# Designing an antibody Fv against a Nitrincola DUF1318 protein

The target is the DUF1318 domain-containing protein from Nitrincola.

Target sequence: MLHSSQRYLWVLLLLLLSLPAWAQSLDQAKSQGLVGEQLNGYVGIVTRSPSNELRALVTDVNQKRRALYQRSAQDASVALDVFEARAGQRLQERARPGEYIQDANGQWRRK

Starting Fv, numbered sequentially along each chain: VH: QVQLVQSGAEVKKPGASVKVSCKASGYTFIDYDINWMRQAPGQGLEWMGWIDPDSGGITYADKFQGRVTFTLDTSISTAYMELSRLRSDDTAVYYCARQDVILNVVDYWGQGTLVTVSS VL: DVVMTQSPLSLPVTLGQPASISCRSSQSVTDFLGFSDLHWYLQKPGQSPQLLIYLASKRASGVPDRFSGSGSGTDFTLKISRVEAEDVGVYYCMQTLHLPYTFGQGTKLEIK

All structures and outcomes here are computed rather than measured, so real binding may differ.

## Light-chain CDR1 and heavy-chain CDR2

Does light-chain L33→F make this Fv a better binder?

Prediction: No, a worse one. Light-chain L33 rests against V82, A85 and R86 on a target helix. With phenylalanine, the complex cannot be modelled reliably, so there are no new contacts to compare. The ring may be too bulky here, and leucine stays.

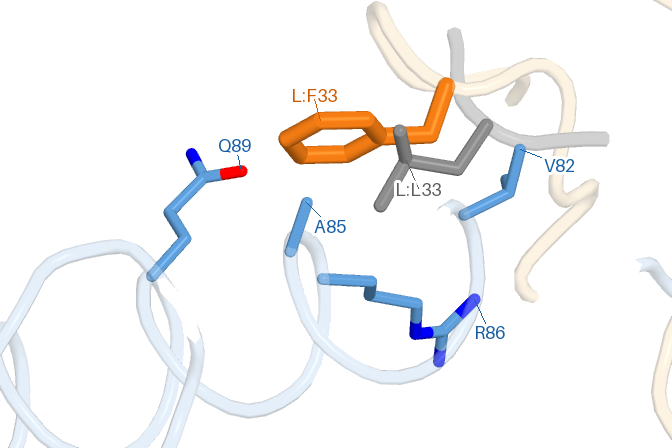
Light-chain L33→F near target V82, A85 and R86, with the old side chain gray, the new one orange and target residues blue. Throughout, dashed lines are the polar contacts of just the one model drawn; the text goes by what most predictions agree on, which may be fewer bonds.

What does heavy-chain D54→E do to binding?

Prediction: It strengthens binding. Heavy-chain D54 forms a salt bridge with target R96 but lies near another negative charge, target D27. The longer glutamate gives up the bridge and only grazes D27.

Meanwhile, heavy-chain S55 gains a backbone hydrogen bond to target R96, heavy-chain I102 settles against target Y69 and R86, and light-chain F35 loses touch with target F83. The benefit may come from this wider adjustment. The replacement joins the parent sequence, the best design so far, on which each new step builds.

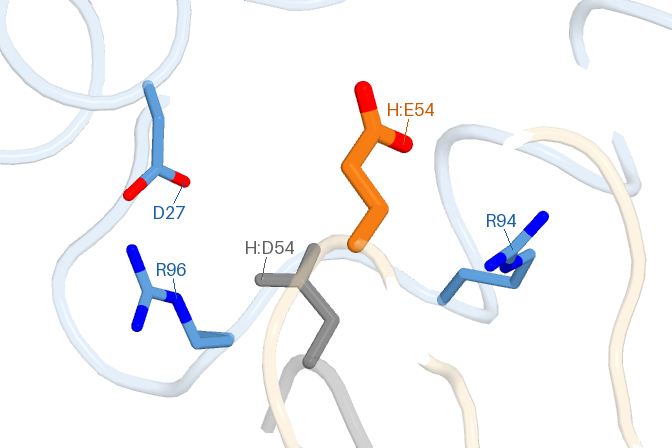
Heavy-chain D54→E with target D27, R94 and R96.

## The heavy-chain CDR3 tip and light-chain CDR3

Can I order heavy-chain I102→W without worrying about losing binding?

Prediction: No, binding likely drops sharply. Heavy-chain I102 nestles among target Y69, F83, R86 and A87 and makes a backbone hydrogen bond to R86. Tryptophan reaches target L68 and L91 as well, but loses its hold on R86, and the salt bridge from heavy-chain D52 to target R94 disappears. The large ring probably fits only by displacing its neighbours.

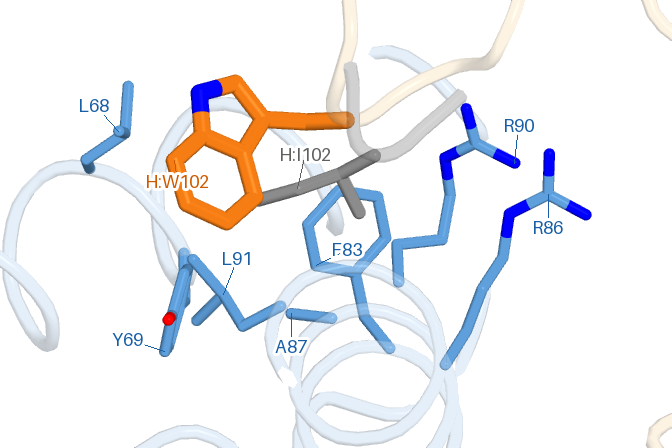
Heavy-chain I102→W among target L68, Y69, F83, R86, A87 and L91.

Does heavy-chain L103→K improve the binder?

Prediction: No, it makes it worse. Lysine keeps leucine's contact with target F83 and its backbone hydrogen bond to target R86, and also touches target S72. Next door, heavy-chain I102 trades its packing against target Y69 and R86 for L91, while light-chain K58 meets target A76. These additions may not repay the cost of disturbing I102 and placing a charge beside a hydrophobic patch.

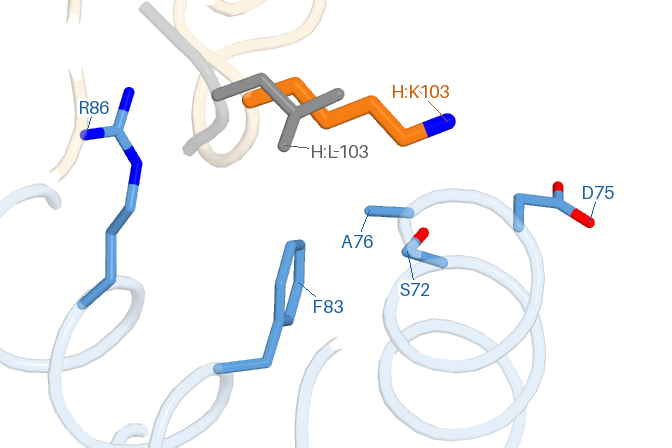
Heavy-chain L103→K with target S72, F83 and R86.

What does heavy-chain I102→L do to binding?

Prediction: It weakens binding. Leucine keeps the backbone hydrogen bond to target R86 and lies against target A87 and L91, but isoleucine's snug fit with Y69, F83 and R86 is gone. Heavy-chain S55 also loses its bond to target R96, and heavy-chain E54 comes near the like charge of target D27. Since the two side chains are the same size, the position of the branch seems to matter.

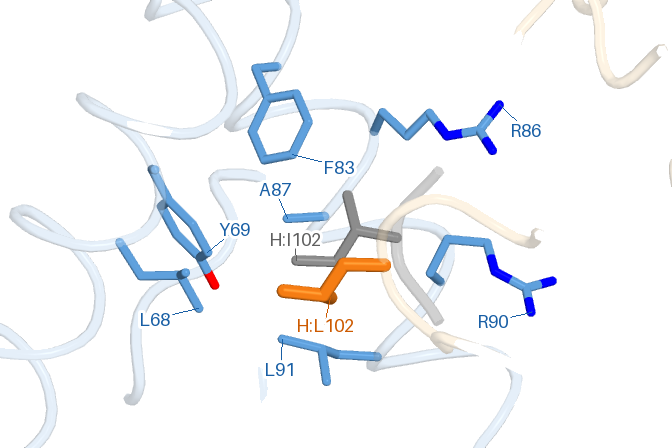
Heavy-chain I102→L among target Y69, F83, R86, A87 and L91.

Can I order light-chain L97→R without risking binding?

Prediction: Yes, binding should improve. Light-chain L97 has no lasting contact with the target, whereas arginine forms a salt bridge with target E93. Although this target helix is rich in arginines, a long positive side chain can apparently pick out the acid among them. The parent sequence now carries light-chain R97 along with heavy-chain E54.

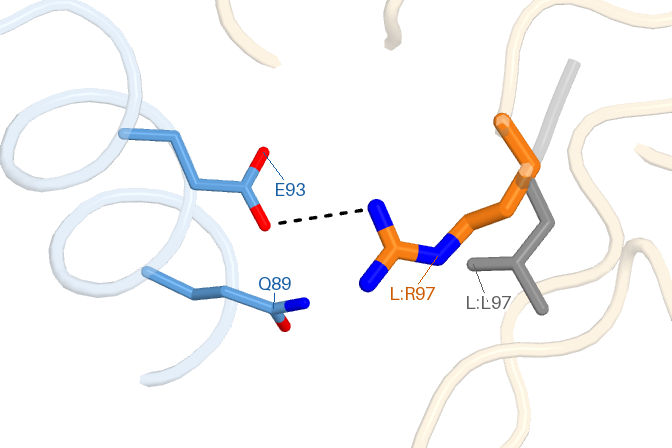
Light-chain L97→R with target Q89 and E93.

Does heavy-chain L103→I make a better binder?

Prediction: No, it is about the same. Like leucine, isoleucine leans on target F83 and makes the backbone hydrogen bond to target R86. Branching appears to matter less here than at heavy-chain position 102. The parent sequence keeps leucine.

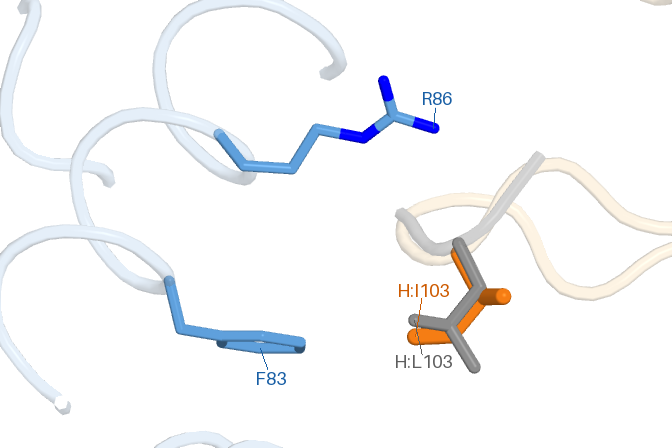
Heavy-chain L103→I beside target F83 and R86.

## Loops facing the target's arginines and hydrophobic patch

What does heavy-chain I30→W + I102→W do to binding?

Prediction: It weakens binding greatly. Neither side chain at heavy-chain position 30 engages the target consistently. Heavy-chain W102 touches target L68, Y69, F83 and A87 but again lets go of R86, while heavy-chain W50 gains contact with target R94. I102→W is the likely culprit, given its effect alone, though this step cannot show what I30→W contributes.

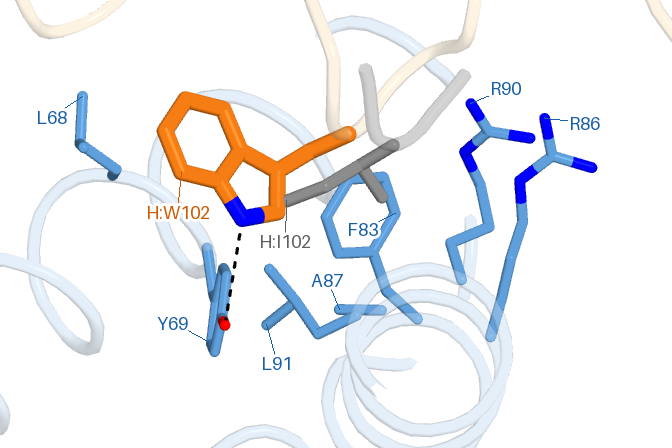
Heavy-chain I102→W with target L68, Y69, F83, R86 and A87.

Can I order heavy-chain D33→N and expect to keep binding?

Prediction: No, binding likely falls a long way. In the parent sequence, heavy-chain D33 forms a salt bridge with target R94. Asparagine has nearly the same shape but no charge, and it makes only glancing contact with that arginine. So large a loss from so small a change suggests that the negative charge itself is needed.

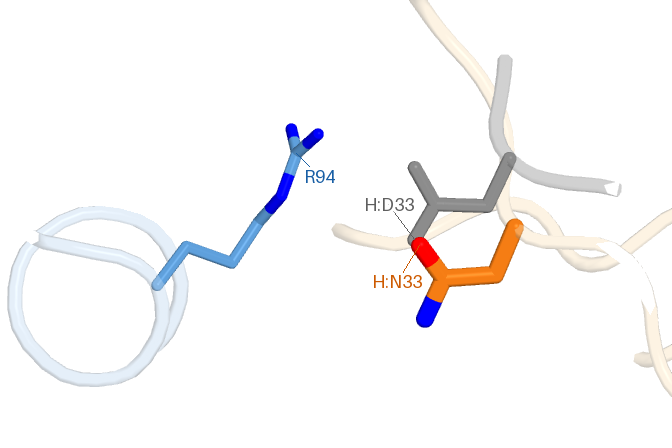
Heavy-chain D33→N beside target R94.

Does heavy-chain S55→E + light-chain D31→Q make the Fv bind better?

Prediction: No, it binds worse. Heavy-chain E55 keeps serine's backbone hydrogen bond to target R96 and now lies against that residue, but brings negative charge near target D27 and E99. Light-chain Q31 swaps aspartate's salt bridge with target R86 and packing against target Q89 for hydrogen bonds to both. Repulsion, the lost bridge or both could be responsible.

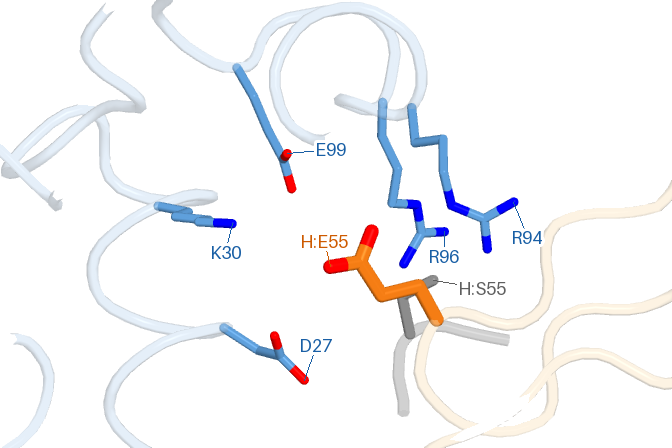
Heavy-chain S55→E with target D27, R96 and E99.

What does heavy-chain L103→V do to binding?

Prediction: Nothing notable; binding holds steady. Valine is smaller than leucine, yet it still reaches target F83 and preserves the backbone hydrogen bond to target R86. A modest aliphatic side chain seems to be enough. With no clear gain, the parent sequence is unchanged.

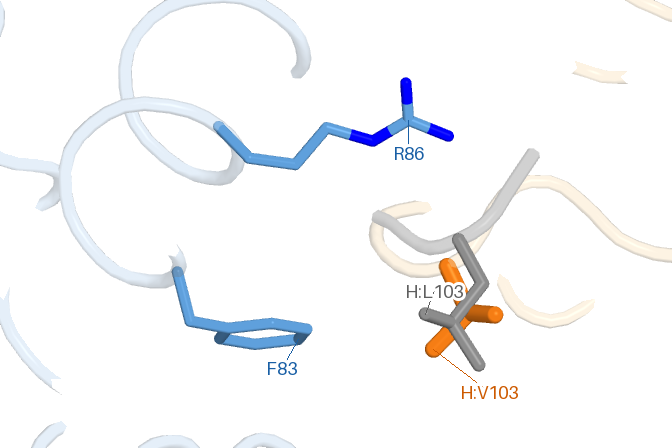
Heavy-chain L103→V beside target F83 and R86.

Can I order light-chain F35→E + R97→E without worrying about binding?

Prediction: No, binding likely drops steeply. In the parent sequence, light-chain F35 covers target V82 and R86, and light-chain R97 pairs with target E93. The variant has no dependable bound structure, so its contacts are unknown. Losing an aromatic surface and pointing an acid toward E93 are both plausible causes, and this step does not separate them.

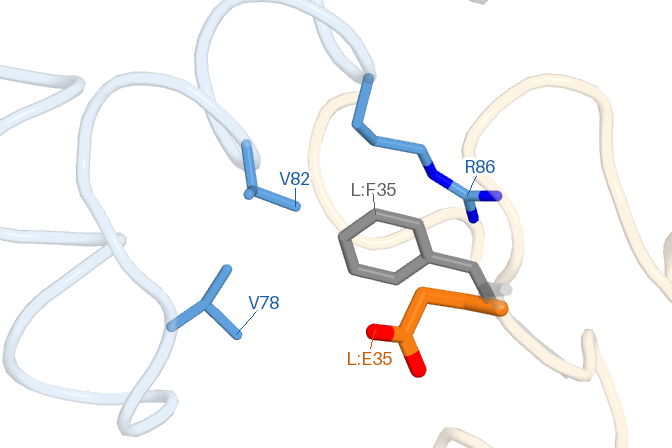
Light-chain F35→E, with the variant overlaid on the parent sequence's pose, near target V78, V82 and R86.

Does heavy-chain L103→Q give a better binder?

Prediction: No, a worse one. Glutamine retains the backbone hydrogen bond to target R86 but loses leucine's contact with target F83. A new contact between heavy-chain W50 and target R94 does not appear to compensate. With isoleucine and valine tolerated and lysine and glutamine disfavored, this position seems to need a nonpolar side chain.

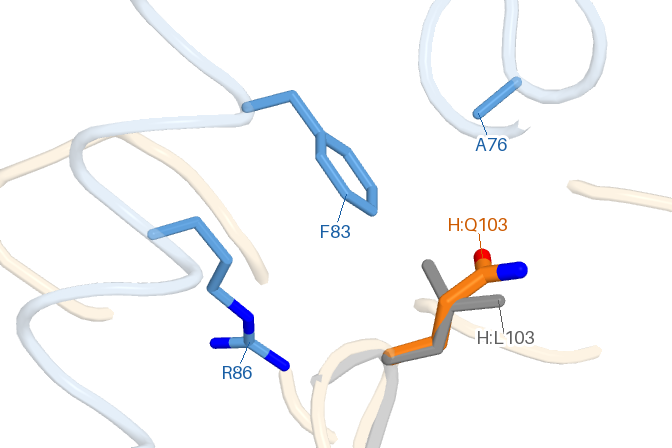
Heavy-chain L103→Q with target A76, F83 and R86.

## Heavy-chain CDR1 and the flanks of the CDR3 loops

What does heavy-chain I30→L do to binding?

Prediction: Very little; binding stays about level. Neither isoleucine nor leucine makes a persistent contact with the target here, so this conservative replacement probably has little to disturb or improve. Isoleucine remains.

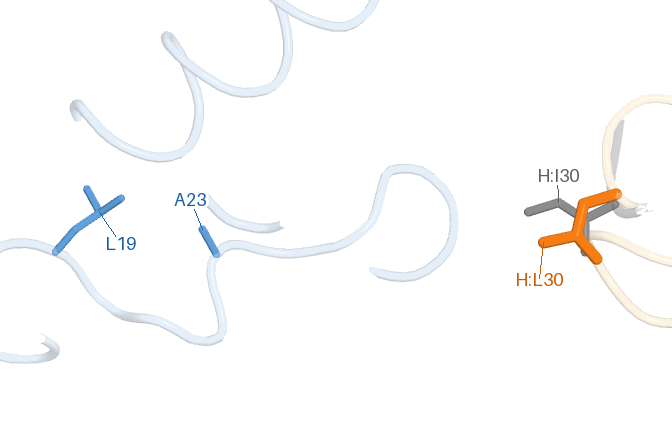
Heavy-chain I30→L with target L19 and A23.

Can I order heavy-chain V101→I + light-chain Y101→P without losing binding?

Prediction: Yes, binding should improve. Heavy-chain I101 does what valine does, making a backbone hydrogen bond to target R90 and resting against target R94. Light-chain position 101 has no stable target contact as either tyrosine or proline.

The contacts therefore do not explain the gain. Isoleucine might fill space better, or proline might stiffen its loop, but neither can be credited alone. Both enter the parent sequence.

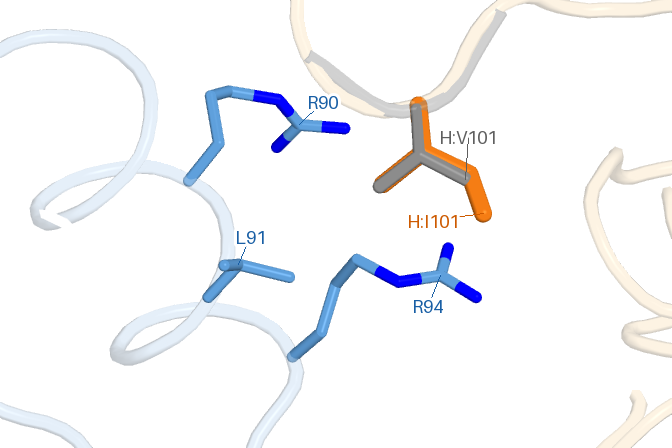
Heavy-chain V101→I with target R90, L91 and R94.

Does heavy-chain Q99→L make this Fv a better binder?

Prediction: No, it is much the same. Neither glutamine nor leucine holds a contact with the target here. Heavy-chain I102 stops packing against target R86 but keeps its backbone hydrogen bond, which suggests that this particular packing is dispensable. The replacement is not carried forward.

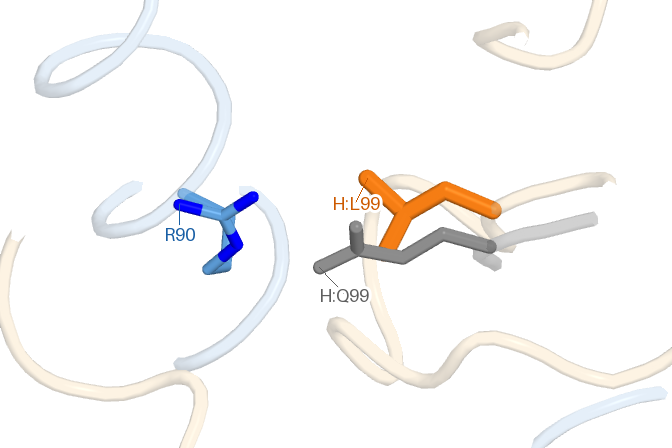
Heavy-chain Q99→L near target R90.

## The whole interface

The best design combines heavy-chain D54→E + V101→I with light-chain L97→R + Y101→P. It is predicted to bind far better than the starting Fv, and its interface is modelled with confidence.

Final sequence: VH: QVQLVQSGAEVKKPGASVKVSCKASGYTFIDYDINWMRQAPGQGLEWMGWIDPESGGITYADKFQGRVTFTLDTSISTAYMELSRLRSDDTAVYYCARQDIILNVVDYWGQGTLVTVSS VL: DVVMTQSPLSLPVTLGQPASISCRSSQSVTDFLGFSDLHWYLQKPGQSPQLLIYLASKRASGVPDRFSGSGSGTDFTLKISRVEAEDVGVYYCMQTRHLPPTFGQGTKLEIK

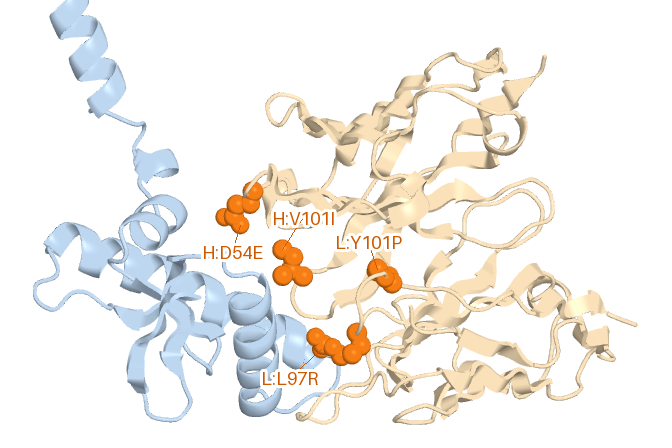
The whole final complex, with the target pale blue, the binder pale orange and the side chains that differ from the start as orange spheres.

What does this target want from a binder?

The predictions favor a compact hydrophobic tip on heavy-chain CDR3. Position 102 does best with isoleucine, fitted against target Y69, F83 and A87, while position 103 accepts leucine, isoleucine or valine against target F83. Hydrogen bonds from heavy-chain residues 101 to 104, mostly through the backbone, tie this loop to target R86 and R90. Light-chain F32, L33 and F35 add nonpolar cover along the same target helix.

Around that tip, the predictions favor matched charges: heavy-chain D33 and D52 for target R94, light-chain D31 and D37 for target R86, and light-chain R97 for target E93. Of these, heavy-chain D33 and light-chain R97 have the support of single replacements. Glutamate is preferred to aspartate at heavy-chain position 54, even though it ends up near target D27, and heavy-chain I101 with light-chain P101 is favored as a pair.

The predictions argue against tryptophan or leucine at heavy-chain 102, polar side chains at heavy-chain 103, phenylalanine at light-chain 33 and removing the charge at heavy-chain 33. On the weaker evidence of paired replacements, they also discourage adding acids near target D27, E93 or E99, or in place of light-chain F35.